Client: The target is an Actinomycetota BldC family transcriptional regulator: MTNPEPHTPIVTNDPRPADPDDDKLLTPGEVATMFRVSPKTVTRWHQTGKISAIRTPGGHRRFRAKEIKQLLGDA

The starting nanobody is: QVQLVESGGGVVQPGRSLRLSCAASGFTGIIVVMGWYRQAPGKQRELVARISIVMGRTNYADSVKGRFTISRDNSKNTMYLQMNSLKPEDTAVYYCVAEVLDEDLTPLSYWGQGTQVTVSS

Predicted starting complex, target first:
């Protein structure tokens, strides 16, 4: 039997080494694939302030891989 | 119904090995991290090993590095802890833990009931 508890992050004290891919910008589709959700859901997360994005000159959203990796527990 | 079920604990002599298993079921969110904590009598609960599920990055407590290995099978919902070269100091209740994000990125934590590991001569 599993009793849920208040959120207790599973964290380490060791800092993550610098990763060249941290500076990579991801499309909504790439983020959606990582989370196994639709790109529409990823856009909603940005619209509701759950994640950050920047916009290309054409207005398309891009997401910083470092932030996405941190959400996926790769801090 | 969310369940984390540990198995594989027992009583062994120093220097021997055990493999713990954790089967996860009933989750509706995204499991982002799984790990093992342990708690010996009179001591604080400590992180033993963790693995990020999507990226596969592992982390270990200094006291178990080189002896313990966290892994998962072909299904991302089953996790193992291979414990080699066991010492009496490894005696503890071992808990499987999962960090899950719901559809709105709200984090939740789930804990198993624990499995006893006893290392003694």
């Amino acid at each position: 039997m599993t009793n849920p508890e208040p959120h207790t992050p599973i964290v380490t004290n060791d800092p993550r080494p610098a990763d060249p891919d941290d500076d990579k910008l991801l499309t909504p589709g790439e983020v959606a694939t990582m989370f196994r959700v639709s790109p529409k859901t990823v856009t909603r997360w940005h619209q509701t302030g759950k994640i950050s994005a920047i916009r290309t000159p054409g207005g398309h959203r891009r997401f910083r891989a470092k932030e996405i990796k941190q959400l996926l527990g790769d801090a | 119904q969310v369940q984390l079920v540990e198995s594989g604990g027992g009583v062994v002599q120093p220097g021997r090995s055990l493999r713990l298993s954790c089967a996860a079921s009933g989750f509706t969110g995204i499991i982002v991290v799984m790990g093992w904590y342990r708690q010996a009598p009179g001591k604080q609960r400590e992180l033993v090993a963790r693995i990020s599920i999507v990226m596969g990055r592992t982390n270990y407590a200094d006291s178990v590095k080189g002896r313990f290995t966290i892994s998962r099978d072909n299904s991302k919902n089953t996790m193992y802890l291979q414990m080699n070269s066991l010492k009496p100091e490894d005696t503890a209740v071992y808990y499987c833990v999962a960090e899950v994000l719901d559809e709105d990125l709200t984090p939740l934590s789930y804990w198993g009931q624990g499995t006893q590991v006893t290392v003694s001569s």

How does it sit?

Consultant: Its CDR1 and CDR2 meet target Phe35, Ile10 and Leu72 through Asp74, while CDR3 reaches from the target's N-terminal loop to the helix bearing Trp45. Numbering is sequential along each chain. All structures and binding outcomes here are computed, with no measurements behind them. Each round modifies the parent, the best design so far.

Client: What about L101F and L105T? Leu101 touches target Leu71, and Leu105 target Phe35 and Trp45.

Consultant: Computed binding falls sharply. No reliable pose emerges; perhaps this hydrophobic patch needs leucine's shape at one or both positions.

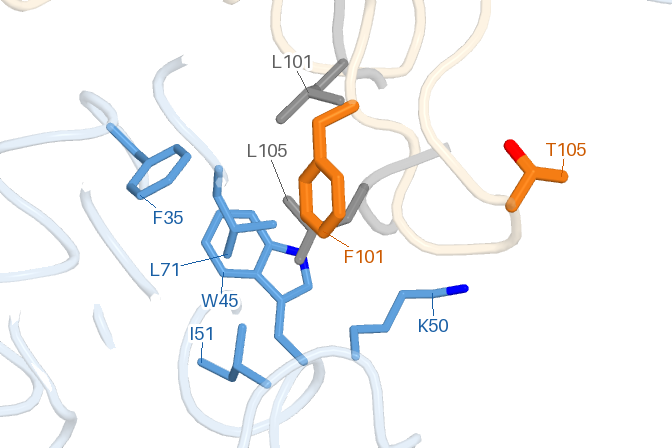
L101F and L105T near target Phe35, Trp45 and Leu71, with old side chains gray, new ones orange and target residues blue. Only one of the repeated predictions is pictured each time, with dashes for its possible hydrogen bonds; the description keeps to bonds found in a majority of the models.

Client: R57K and Y110E? Arg57 lies against target Arg16 and Asp74, Tyr110 against target Thr2 and Pro4.

Consultant: The variant is predicted to bind worse. Its placement is uncertain, though lost aromatic packing may contribute.

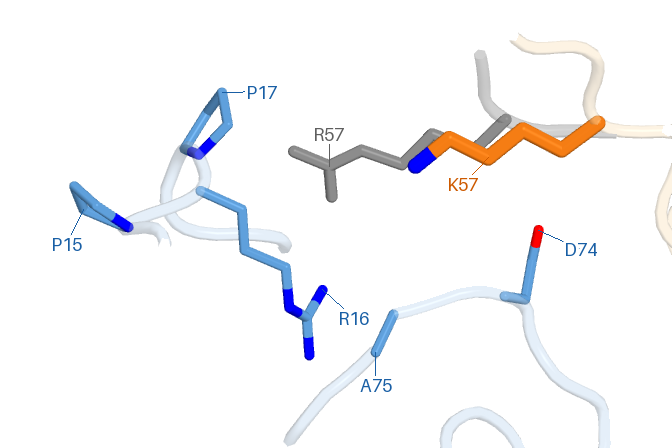
R57K near target Arg16 and Asp74.

Client: And R57Q with S109Y, where Ser109 hydrogen-bonds to the backbone of target Thr8?

Consultant: That is a poorer predicted binder. Gln57 leaves the like-charged target Arg16, and Tyr109 rests on target His7 through Pro9. However, hydrogen bonds to target His7, Thr8 and Ile10 disappear, possibly outweighing those gains.

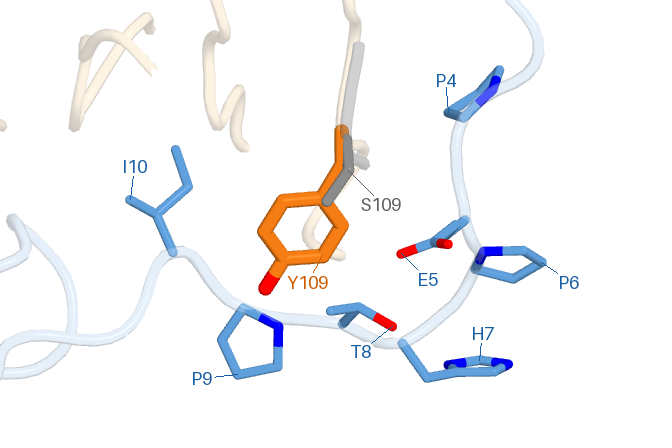
S109Y beside target His7, Thr8 and Pro9.

Client: How about I30Y and S52R? Ile30 contacts target Phe35; Ser52 grazes target Leu72 through Asp74.

Consultant: They are predicted to be very damaging. No dependable pose results, and either larger side chain might crowd the interface.

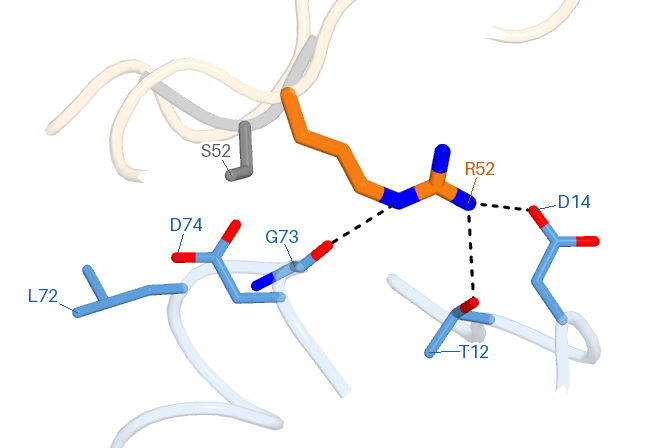
S52R near target Leu72, Gly73 and Asp74.

Client: V33Y and L101G? Val33 sits against target Ile10 and Gly73, Leu101 against target Leu71.

Consultant: Predicted binding is far worse, with no clear placement. Tyrosine may be too bulky, while glycine removes a hydrophobic side chain.

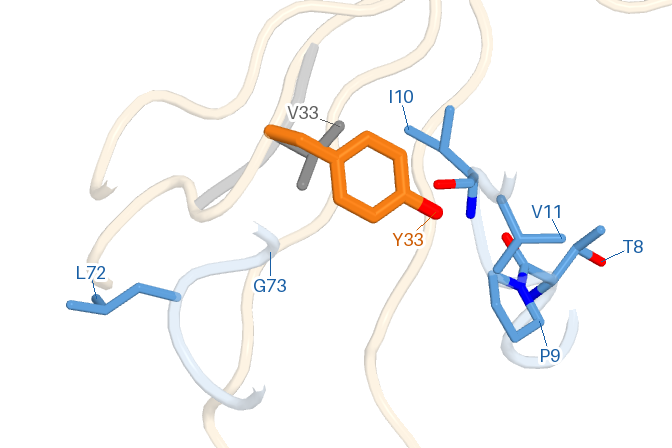
V33Y overlaid on the parent's pose, near target Ile10 and Gly73.

Client: What if V33R accompanies E99T? Glu99 hydrogen-bonds to target His7 and the backbone of target Ile10.

Consultant: The pair is predicted to destabilize the complex greatly. The geometry is unresolved, but a buried charge or lost hydrogen bonds could be responsible.

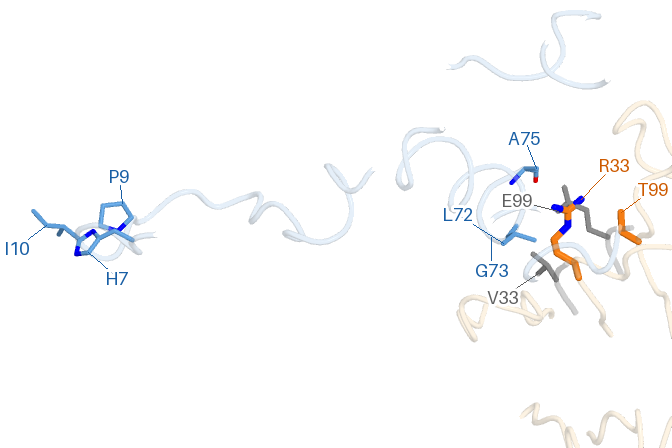
V33R and E99T near target His7, Ile10 and Gly73.

Client: I30R and V32T? Ile30 touches target Phe35, and Val32 target Leu72.

Consultant: Computed binding goes up, and both replacements enter the parent. Those contacts persist, while Arg30 adds a hydrogen bond to the backbone of target Met34 and lies against target Arg36 despite their like charges. Binder Ser52 also gains a hydrogen bond to target Asp74. These bonds may help, though neither replacement is isolated.

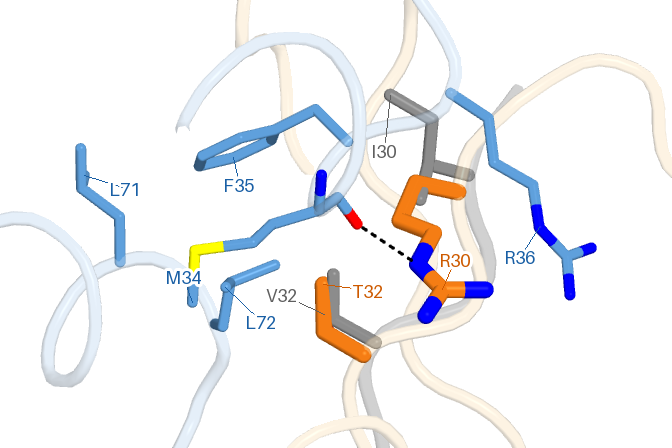
I30R and V32T near target Met34, Phe35, Arg36 and Leu72.

Client: What of V33M and V97E? Both valines contact target Ile10.

Consultant: This is a much poorer predicted binder, without a trustworthy pose. Extra length or charge probably suits that nonpolar contact badly.

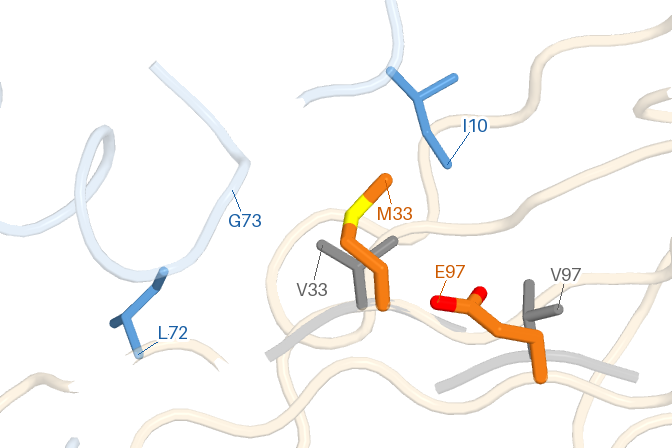
V33M and V97E around target Ile10.

Client: R30I and S109E? Arg30 bonds to the target backbone at Met34, Ser109 at Glu5 and Thr8.

Consultant: Computed binding drops steeply. Ile30 retains only target Phe35, and Glu109 merely brushes target His7. Losing hydrogen bonds at either site could explain it.

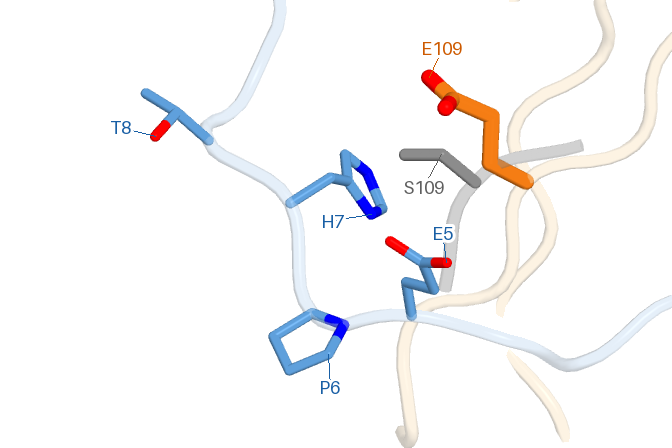
S109E near target Glu5, His7 and Thr8.

Client: E99S and S109V? Glu99 meets target His7 and Ile10, and Ser109 holds the same loop.

Consultant: They are predicted to be tolerated, with binding about level, so the parent stays. Both new residues make only glancing contact, suggesting the lost hydrogen bonds are dispensable in this combination.

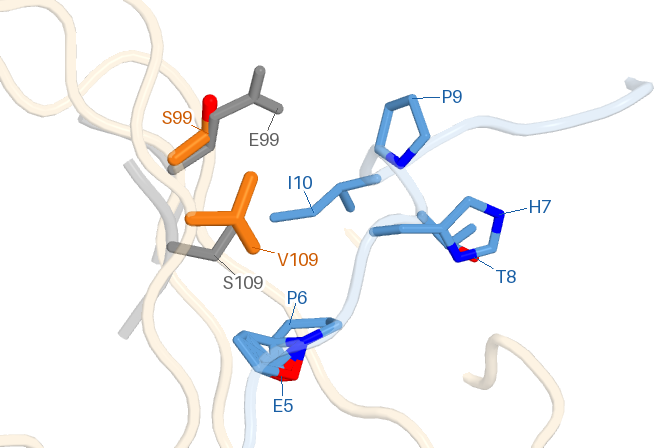
E99S and S109V along target Glu5 through Ile10.

Client: And E103Y? Glu103 touches target Val37, and its backbone bonds to target Trp45.

Consultant: It is predicted to be advantageous and is carried forward. Tyr103 keeps the same contacts, so they don't explain the gain; an aromatic ring may simply suit target Val37 better than a carboxylate.

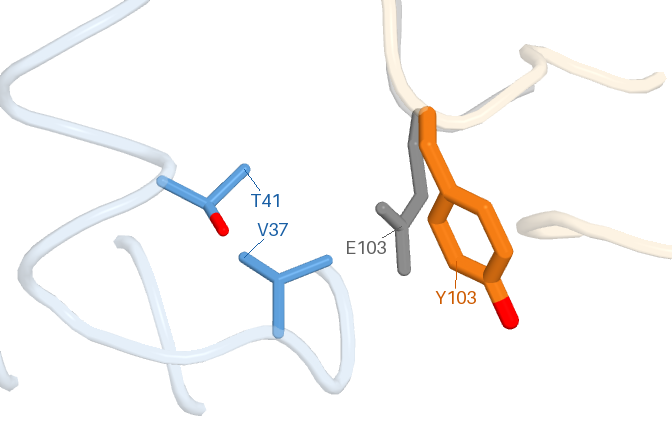
E103Y beside target Val37 and Thr41.

Client: What does S109E do alone, given serine's bonds to target Glu5 and Thr8?

Consultant: It is predicted to bind far worse. Glu109 trades those bonds for one to target His7. Since valine is tolerated alongside E99S, glutamate's length or charge, perhaps near binder Glu99, seems a likelier cause than the lost bonds.

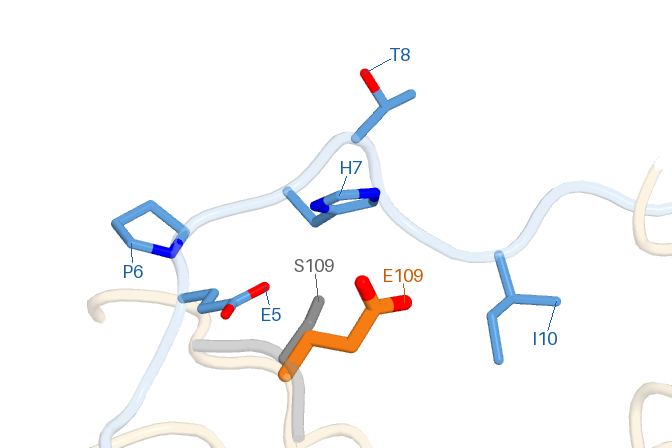
S109E beside target Glu5, His7 and Thr8.

Client: S52V and L108S? Ser52 hydrogen-bonds to target Asp74; Leu108 skims target Pro4, Glu5 and His7.

Consultant: Together they are predicted to stabilize the complex, and both join the parent. Val52 nestles against target Gly73 and Asp74, binder Arg57 regains a salt bridge to that aspartate, and Ser108 stays peripheral. Snugger CDR2 packing is plausible, but the credit cannot be divided.

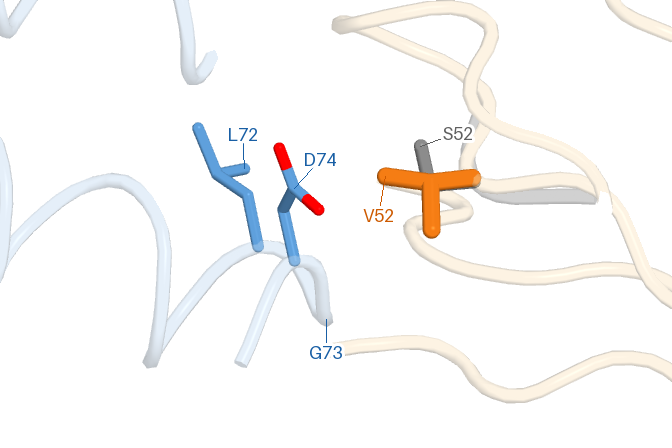
S52V beside target Leu72, Gly73 and Asp74.

Client: How does V33Y fare alone, where valine meets target Ile10 and Gly73?

Consultant: Computed binding goes down sharply. Tyr33 keeps only target Ile10, which loses its contact with binder Leu47 and its hydrogen bond with binder Glu99. The ring probably displaces the target loop.

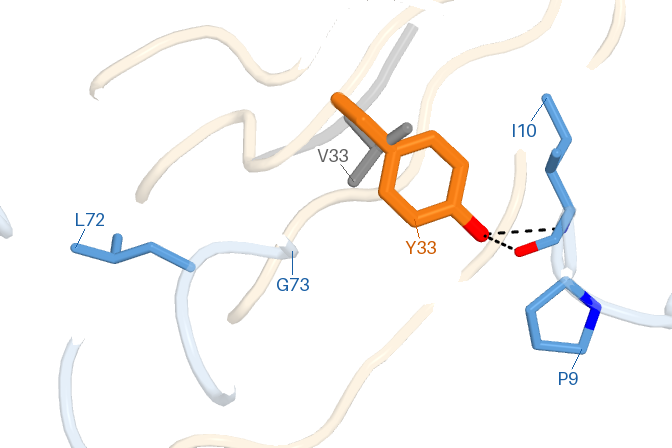
V33Y near target Pro9, Ile10 and Gly73.

Client: T32I and L101D? Thr32 contacts target Leu72, and Leu101 now contacts target Phe35.

Consultant: They are predicted to be severely damaging. No convincing pose is found; I would suspect the charge introduced beside that aromatic ring.

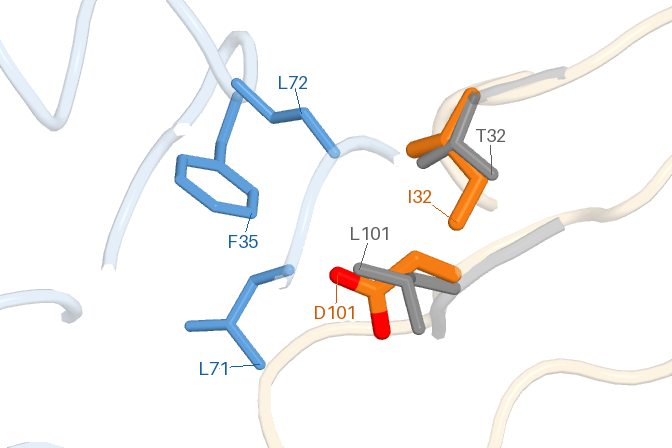
T32I and L101D overlaid on the parent's pose, near target Phe35, Leu71 and Leu72.

Client: R50L and L105Y? Arg50 touches target Ile10 and bonds to target Gly73's backbone; Leu105 rests on target Phe35 and Trp45.

Consultant: The result is a far poorer predicted binder with uncertain geometry. A lost hydrogen bond or an oversized ring could be responsible.

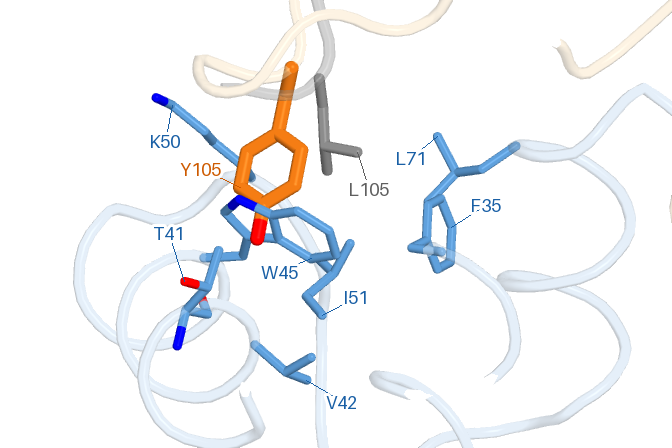
L105Y overlaid on the parent's pose, near target Phe35 and Trp45.

Client: R30K and Y103R? Arg30 spans target Met34 through Arg36; Tyr103 touches target Val37 and bonds through its backbone to target Arg44 and Trp45.

Consultant: Predicted binding is much worse, and no pose is reliable. Lysine may not reproduce arginine's contacts, or Arg103 may repel target Arg44.

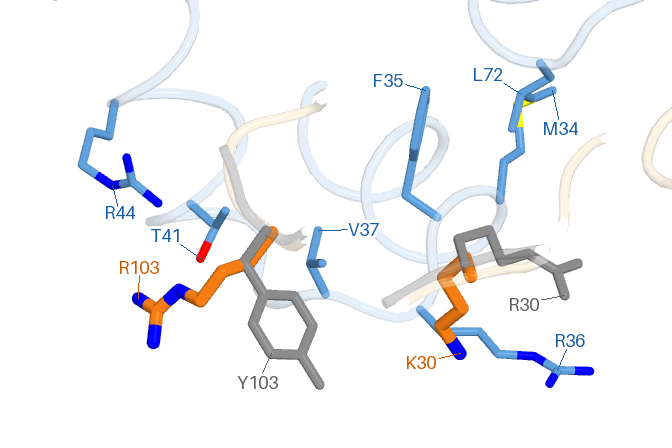
R30K and Y103R overlaid on the parent's pose, near target Met34, Arg36, Val37 and Arg44.

Client: Which design comes out best?

Consultant: The one carrying I30R, V32T, S52V, E103Y and L108S, predicted to bind far better than the start: QVQLVESGGGVVQPGRSLRLSCAASGFTGRITVMGWYRQAPGKQRELVARIVIVMGRTNYADSVKGRFTISRDNSKNTMYLQMNSLKPEDTAVYYCVAEVLDYDLTPSSYWGQGTQVTVSS

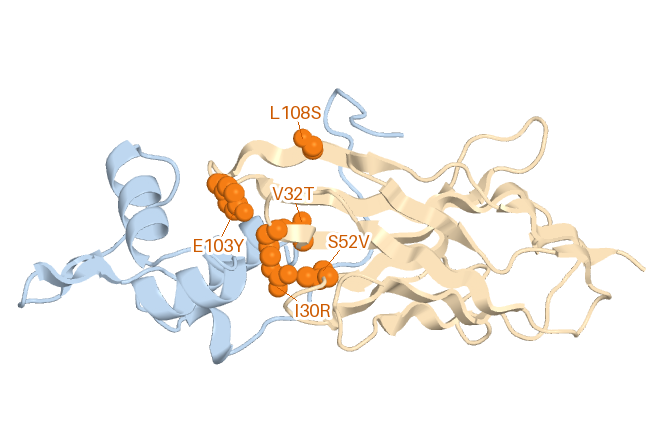
The final complex, with target pale blue, binder pale orange and side chains differing from the start as orange spheres.

Client: What does this target want from a binder?

Consultant: The predictions favor compact nonpolar side chains around target Ile10, namely binder Val33 and Val97, and leucines at binder positions 101 and 105 against target Phe35. Around these, binder Arg30 and Arg50 hydrogen-bond to the target backbone, while binder Arg57 and Asp104 form salt bridges with target Asp74 and Arg44, respectively.

On the binder, they also favor tyrosine at 103 and small residues at 32, 52 and 109. The clearest things to avoid are tyrosine at 33 and glutamate at 109. Charge at 33, 97 or 101 and bulk at 52 or 105 also look unfavorable, though that evidence comes from paired replacements.